Q: What is the target, and where does the binder sit?

A: It is a DNA mimic protein DMP19 C-terminal domain-containing protein from Betaproteobacteria, possibly just one domain of it. The site is mostly helical, mixing charged, polar and aromatic side chains. All structures and effects here come from a predictive model, and real binding may differ.

Q: The target sequence is: MPCKGGFRGRIEEGKKRREREREHENSAERKYWLALIDRIYKTPEGIGGLSHAEKTYYAVSCLMGEVYNGGFEQYFSNSSGELYGLALDGLFEFGAEKTAGLLAQAKEVLFGDLPVPTDQSGRQKLMPTLGNDSHPAWGKLDVLDKAFYADTDQLTEKCAVYAAHHKLYKDS

The first template, a 63-residue minibinder, is: VSDLILKFLRIMEKLEEIKNGDDDDEDEEEYKKQYRYAKQQAEVYKKEIEKEIEREERERERR

Predicted complex (target, then binder):
Amino acid sequence: MPCKGGFRGRIEEGKKRREREREHENSAERKYWLALIDRIYKTPEGIGGLSHAEKTYYAVSCLMGEVYNGGFEQYFSNSSGELYGLALDGLFEFGAEKTAGLLAQAKEVLFGDLPVPTDQSGRQKLMPTLGNDSHPAWGKLDVLDKAFYADTDQLTEKCAVYAAHHKLYKDS
Amino acid sequence: VSDLILKFLRIMEKLEEIKNGDDDDEDEEEYKKQYRYAKQQAEVYKKEIEKEIEREERERERR
């Protein structure tokens, strides 16, 4: 765990941000997200039934969910790794080009010139074994994860702007 | 227990830690992002579990 520094003055800003996050939990975006994943998993079309903007929003949201939780290793190891192409294209569409570069580099680290396998077990077979802590890939991914967490593209904000532009949800 | 259920349980545990850890840690922006996106991902895992259960039920009904 990284130690904290002298960030006492940011406690009040943190409380305001947490309050906005609680409000977001009851927001139109939350209702949209729940309806969206219900459509994906409960209809025969799955992701194919989504518009381009919906697919893009979904793919980038899944990328953020996996990487912020467990890094690029978790992203490619889990089912969301199937969405690599949509996520990469989505990051460019959002204007998050530095983040798109991080994702592409993580793919190169794990798969080299090979296409990313569409199935989860196929990806896991190509990835370094988790028990091999000395494998050079893990150090390279750690650097990329930290760059992702730094969020110099302001991806969260760009995702919200994208959703508003495409009217994916409307909450007033 | 499938890997999906384990992933869901671990992320729900993390969400409880984030919710109950409203302390003065310096990484509030990091925790905010982790909370929001962990919750979104937990909801995806739950849908995957539901879909797998429904698939297994259909197969049992064919027997």
């Amino acid at each position: 765990m990284p130690c904290k520094g002298g960030f006492r003055g940011r406690i009040e800003e943190g409380k305001k941000r947490r309050e906005r996050e609680r409000e977001h939990e009851n927001s139109a975006e939350r209702k949209y997200w729940l309806a969206l994943i219900d459509r994906i998993y409960k209809t025969p079309e799955g992701i194919g039934g989504l518009s381009h903007a919906e697919k893009t929003y979904y793919a980038v949201s899944c990328l953020m969910g996996e990487v912020y939780n467990g890094g690029f290793e978790q992203y490619f190891s889990n089912s969301s790794g199937e969405l690599y192409g949509l996520a990469l294209d989505g990051l460019f569409e959002f204007g998050a080009e530095k983040t798109a570069g991080l994702l592409a580099q993580a793919k190169e680290v794990l798969f080299g010139d090979l296409p990313v396998p569409t199935d989860q077990s196929g990806r896991q077979k190509l990835m370094p074994t988790l028990g091999n802590d000395s494998h050079p890939a893990w150090g390279k991914l750690d650097v990329l994860d930290k760059a992702f967490y730094a969020d110099t593209d302001q991806l969260t904000e760009k995702c919200a702007v994208y959703a508003a532009h495409h009217k994916l949800y409307k909450d007033s | 227990v499938s890997d999906l259920i384990l992933k869901f349980l671990r992320i729900m545990e993390k969400l409880e830690e984030i919710k109950n850890g409203d302390d003065d840690d310096e990484d509030e922006e990091e925790y905010k992002k982790q909370y929001r996106y962990a919750k979104q991902q937990a909801e995806v895992y739950k849908k995957e579990i539901e879909k797998e259960i429904e698939r297994e039920e259909r197969e049992r009904e064919r027997r």

What happens with E to D at position 29 of the binder?

A: Binder E29, in the second helix, has no steady target contact. Even so, the substitution is predicted to be severely damaging. The mutant has no reliable pose, which the contacts do not explain.

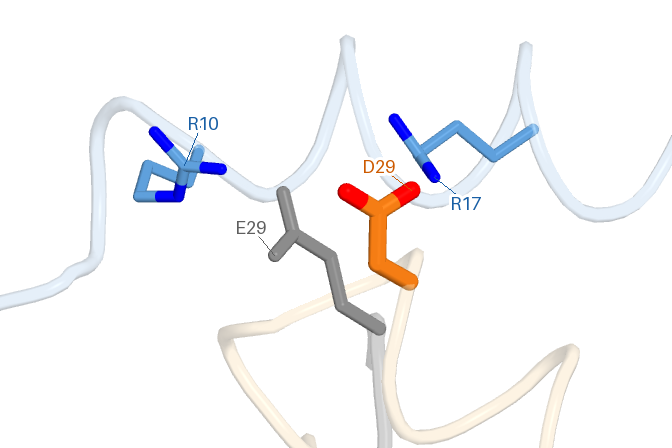
E to D at position 29, overlaid on the template's pose near target R10 and R17, with the old side chain gray, the new one orange and target residues blue. Throughout, dashed lines are the polar contacts of just the one model drawn; the text follows the consensus of the predictions, so the two can differ.

Q: And K to E at position 14?

A: Binder K14, in the first helix, only grazes target Y68 and N69. Reversing its charge is predicted to be highly damaging. The binder cannot be placed with confidence, perhaps because extra negative charge suits this partly acidic site poorly.

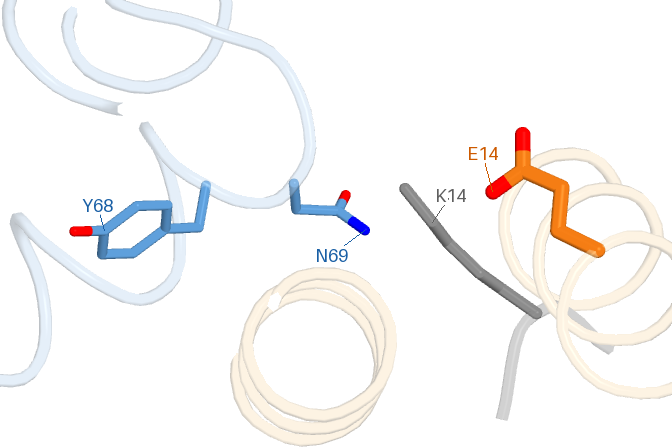
K to E at position 14, overlaid on the template's pose by target Y68 and N69.

Q: What about Q to W at position 40, V to S at 44 and Y to A at 45?

A: Binder Q40 rests on target W33, V44 on W33 and Y41, and Y45 hydrogen-bonds to target E66 and N78. Severe damage is predicted, with no clear pose. Crowding, lost packing and lost hydrogen bonds could each contribute.

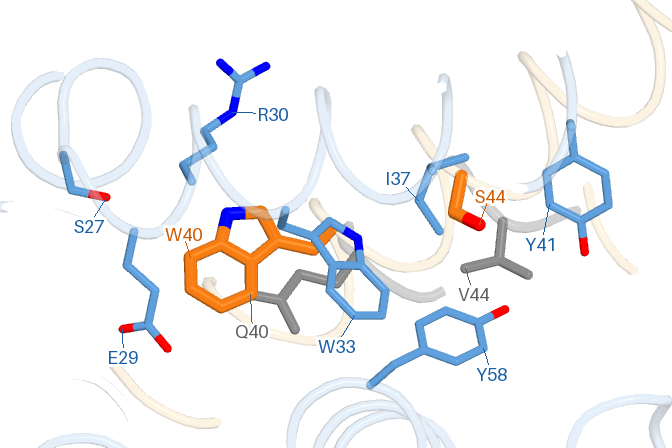
Q to W at position 40 and V to S at 44, near target W33 and Y41.

Q: Suppose we combine K to Y at position 32, K to Y at 39 and E to D at 54?

A: Binder K32 touches target E21, K39 pairs with target E25 but sits near the like-charged R30, and E54 has no steady partner. The set is predicted to be tolerated, with no real change, so the template stays. Y32 lies against target R20 and Y39 against R30. New salt bridges elsewhere may offset the lost pairing.

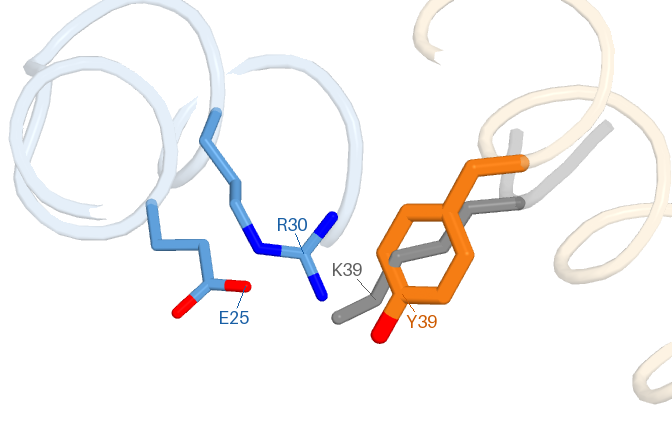
K to Y at position 39, with target E25 and R30.

Q: How about E to N at position 28, K to R at 32 and A to Y at 38?

A: Of these, only binder K32 holds a steady contact, with target E21. The mutant is predicted to be badly damaging and has no dependable pose. The contacts single out no cause.

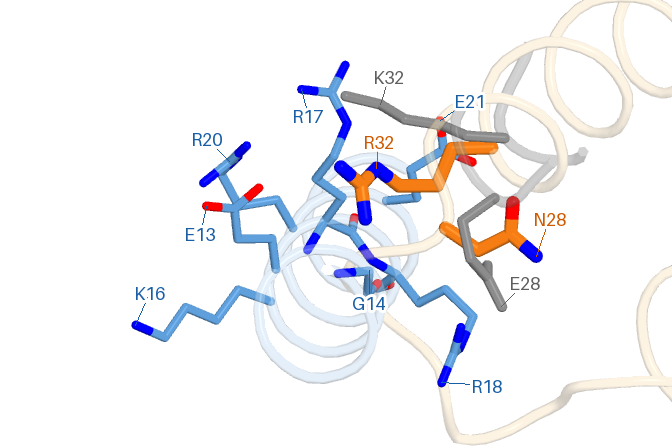
K to R at position 32 and E to N at 28, overlaid on the template's pose near target R17, R20 and E21.

Q: K to F at position 7, D to E at 24 and D to S at 27?

A: Binder K7 hydrogen-bonds to target N78, while both loop aspartates lack steady partners. Together the substitutions are predicted to be very damaging, leaving the placement uncertain. Phenylalanine cannot make that bond, though the loop changes may also matter.

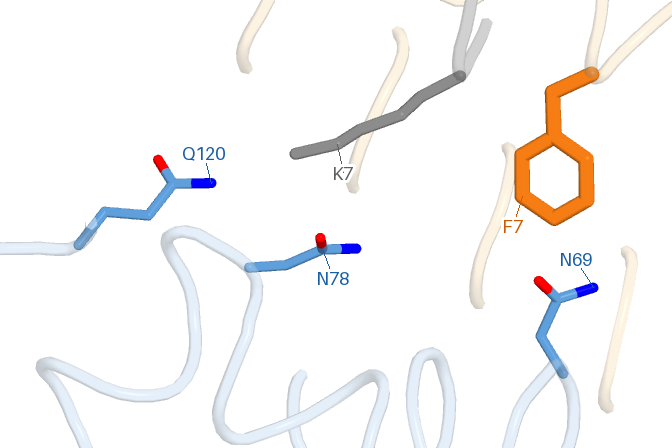
K to F at position 7, overlaid on the template's pose near target N69 and N78.

Q: What of K to Q at position 33, Q to I at 34 and Y to D at 37?

A: Binder K33 touches target Y68 and forms a salt bridge with D151. Q34 has no steady contact, and Y37 lies against target M64 and Y68. The combination is predicted to be severely damaging, and no trustworthy pose emerges. Losing the charge pair or putting an acid against a hydrophobic patch could be responsible.

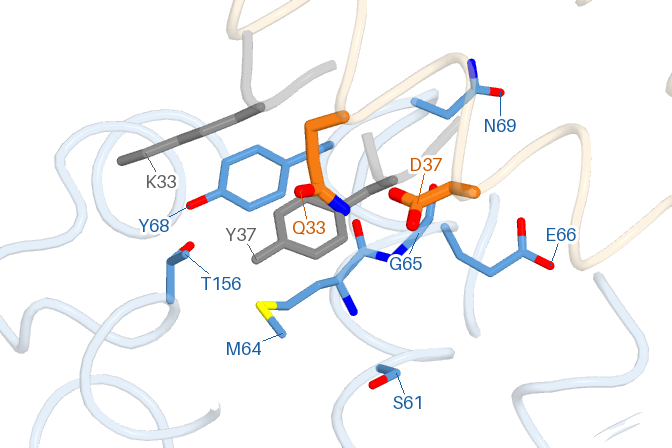
Y to D at position 37 and K to Q at 33, overlaid on the template's pose by target M64 and Y68.

Q: And D to Y at position 25?

A: This binder loop residue has no lasting target contact. Tyrosine there is predicted to be highly damaging. The pose becomes unreliable, for no reason the contacts reveal.

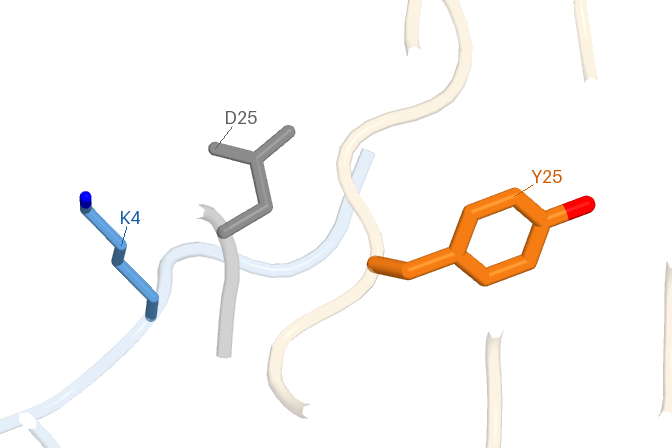
D to Y at position 25, overlaid on the template's pose near target K4.

Q: What does V to T at position 44 do?

A: Binder V44 nestles against target W33 and Y41. The substitution is predicted to be damaging, though less drastically. T44 keeps Y41 but loses W33, and binder Q41 loses its hydrogen bond to target S80. Threonine is about valine's size, so its polarity probably suits these rings poorly.

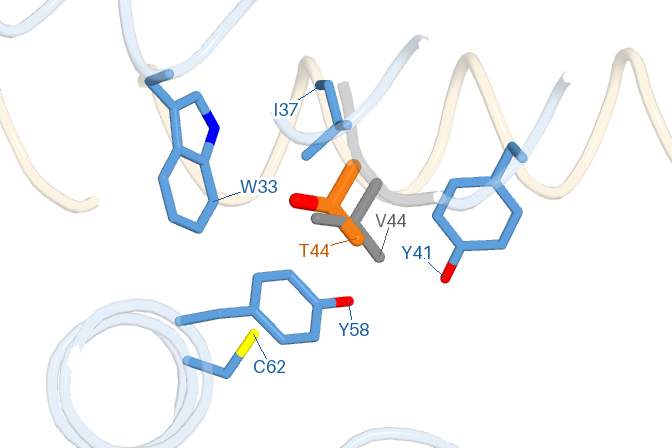
V to T at position 44, with target W33, I37 and Y41.

Q: And E to R at position 43?

A: Binder E43 forms a salt bridge with target R30, hydrogen-bonds to W33 and touches L34. Arginine is predicted to be severely damaging. No convincing pose remains, plausibly because attraction to R30 turns into repulsion.

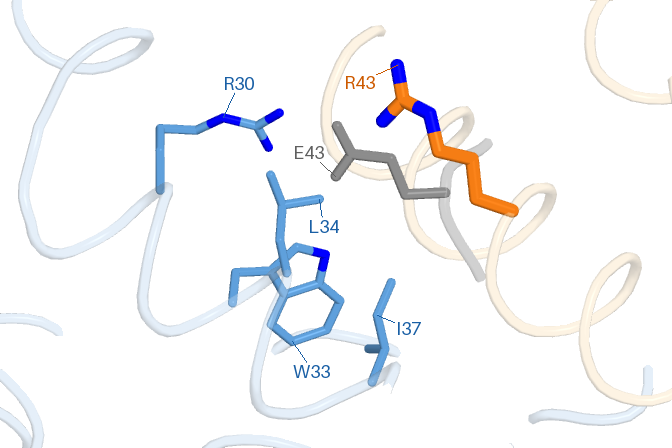
E to R at position 43, overlaid on the template's pose by target R30, W33 and L34.

Q: What about E to V at position 29, Y to N at 31 and Y to G at 37?

A: Only binder Y37 has steady partners here, target M64 and Y68. Heavy damage is predicted, and the binder has no settled placement. Glycine removes the ring and tends to loosen helices, but the other substitutions may share the blame.

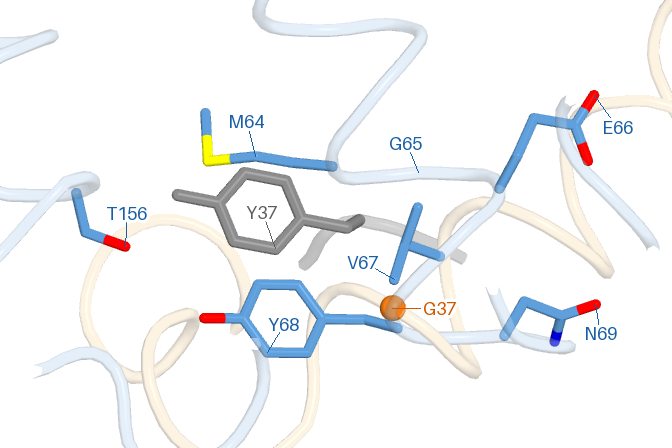
Y to G at position 37, overlaid on the template's pose by target M64 and Y68.

Q: Take K to Y at position 32, Y to L at 35 and R to V at 36.

A: Binder K32 touches target E21, Y35 brushes E21 and E25, and R36 leans on H24. This set is predicted to be damaging. The binder adopts a different pose, with Y32 by target C62, S79 and S80, L35 by G65 and E66, and V36 by R30 and W33. That shift obscures each substitution's role.

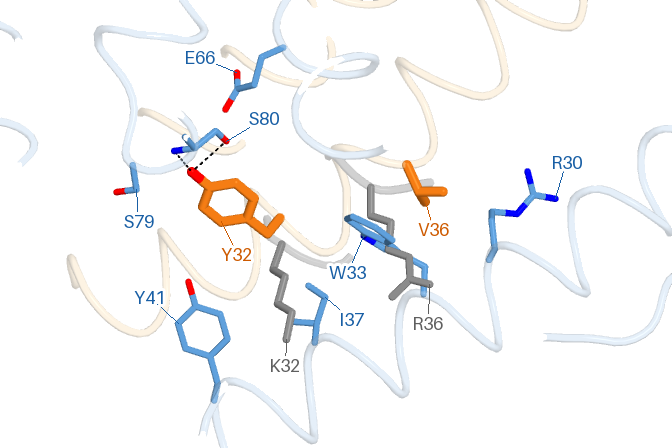
K to Y at position 32 and R to V at 36, with the old binder overlaid on the mutant's pose near target R30, W33 and S80.

Q: And K to L at position 47?

A: Binder K47 lies along target I37 and Y41 and forms a salt bridge with D38. Leucine is predicted to be advantageous, and this mutant becomes the template. L47 gives up D38 but keeps I37 and Y41, suggesting that hydrophobic fit matters more here than the charge pair. Binder E28 also gains a salt bridge with target R17.

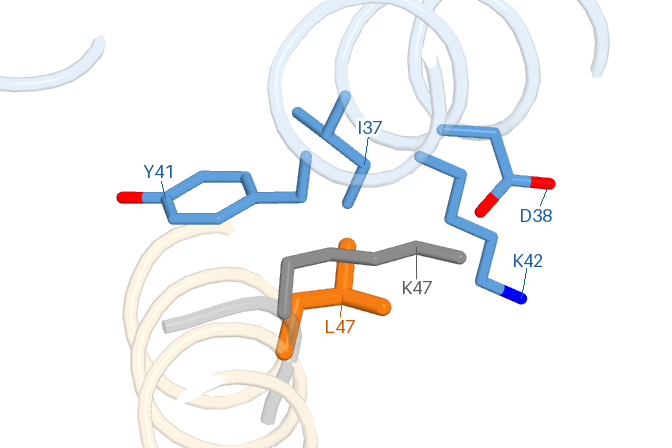
K to L at position 47, with target I37, D38 and Y41.

Q: What about K to Y at position 33, Y to F at 37 and E to M at 48?

A: In this template, binder K33 touches target Y68 and pairs with D151, Y37 meets M64, Y68 and T156, and E48 touches Y41 and hydrogen-bonds to S79. The mutant is predicted to be damaging. F37 keeps the same neighbours, but Y33 touches only target T156 and M48 only Y41. The lost polar links are likely causes.

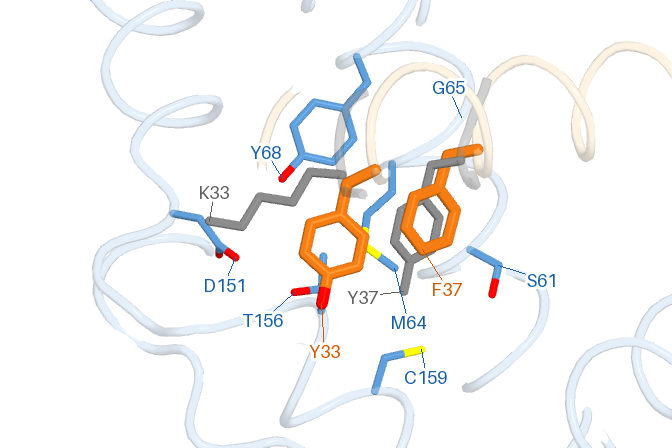
Y to F at position 37 and K to Y at 33, near target M64, Y68 and D151.

Q: And R to L at position 36?

A: Binder R36 rests on target H24 and now pairs with E21. Leucine is predicted to be tolerated, making little difference, and is not kept. It still touches H24 while other contacts rearrange, so the salt bridge seems dispensable.

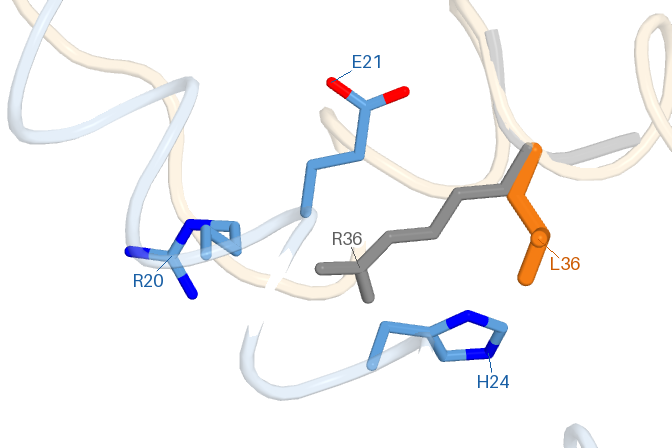
R to L at position 36, with target R20, E21 and H24.

Q: How about A to F at position 38?

A: Binder A38 just brushes target N69. The larger residue is predicted to be damaging. F38 reaches target Y68 and N69, but binder Q41 loses its bond to target S80 and several salt bridges shift. The rigid ring may nudge the helix out of place.

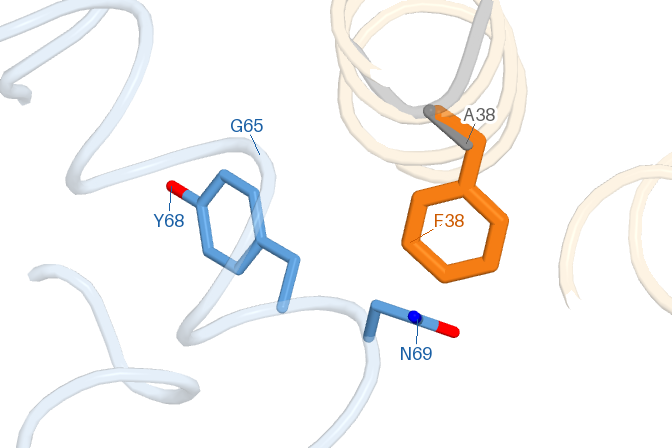
A to F at position 38, with target G65, Y68 and N69.

Q: What about K to Y at position 32, K to R at 33 and A to M at 38?

A: Binder K32 now has no steady partner, K33 touches target Y68 and pairs with D151, and A38 skims N69. Together these are predicted to be advantageous, and all enter the template. Y32 rests on target R20. R33 keeps the salt bridge and adds hydrogen bonds to target Y68 and the backbone of Y149. M38 meets target Y68 and N69, perhaps fitting more flexibly than phenylalanine. No single substitution can be credited.

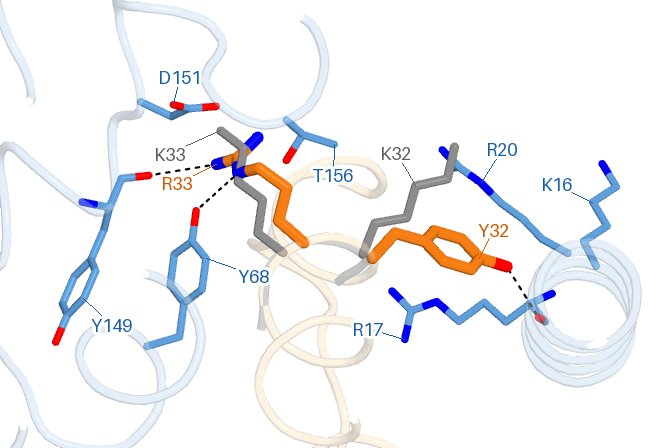
K to R at position 33 and K to Y at 32, near target R20, Y68, Y149 and D151.

Q: And D to E at position 23, E to D at 28 and E to H at 29?

A: Binder D23 and E28 form salt bridges with target R17, and binder E29 with R20. The set is predicted to be tolerated, about level with the template, which stays. E23 touches R17 and makes a backbone hydrogen bond with it, D28 pairs with R20, and H29 has no steady contact. The acids seem able to trade roles.

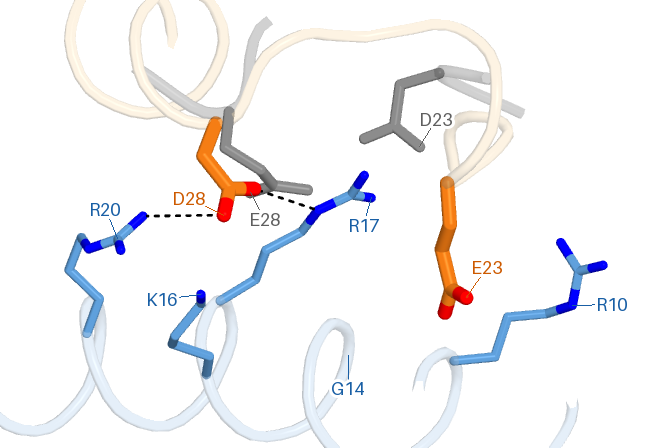
D to E at position 23 and E to D at 28, with the old binder overlaid on the mutant's pose near target R17 and R20.

Q: Which design is best overall?

A: The template carrying Y32, R33, M38 and L47. It is predicted to be far better than the start, with a confidently modelled interface.

Its sequence is: VSDLILKFLRIMEKLEEIKNGDDDDEDEEEYYRQYRYMKQQAEVYKLEIEKEIEREERERERR

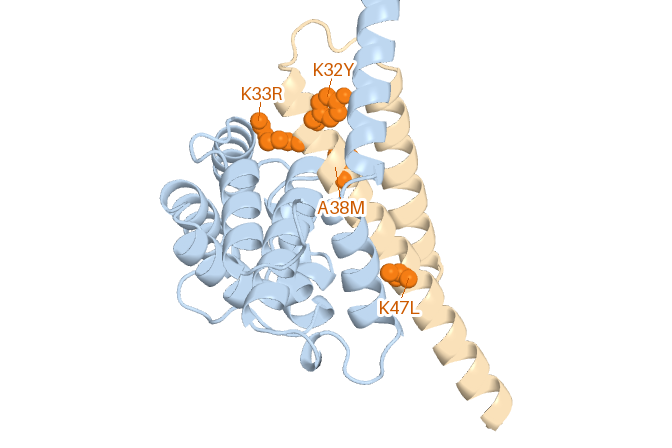
The whole final complex, with the target pale blue, the binder pale orange and side chains that differ from the start as orange spheres.

Q: What does this target want from a binder?

A: The predictions favor an interface carried by the binder's second helix. Binder V44 and L47 supply aliphatic side chains for target W33, I37 and Y41, and position 43 wants an acid facing target R30. Binder Q41, Y45 and E48 provide hydrogen bonds around target E66 and N78 to S80, though none was tested alone.

Around target Y68, the favored combination is a ring at binder position 37, methionine at 38 and arginine at 33, reaching target D151. Binder acids and Y32 meet target R17 and R20, while position 36 accepts arginine or leucine.

The predictions argue against charge reversal at binder positions 14 and 43, a polar residue at 44 and phenylalanine at 38. They also caution against assuming that residues without target contacts, such as binder D25, are free to change.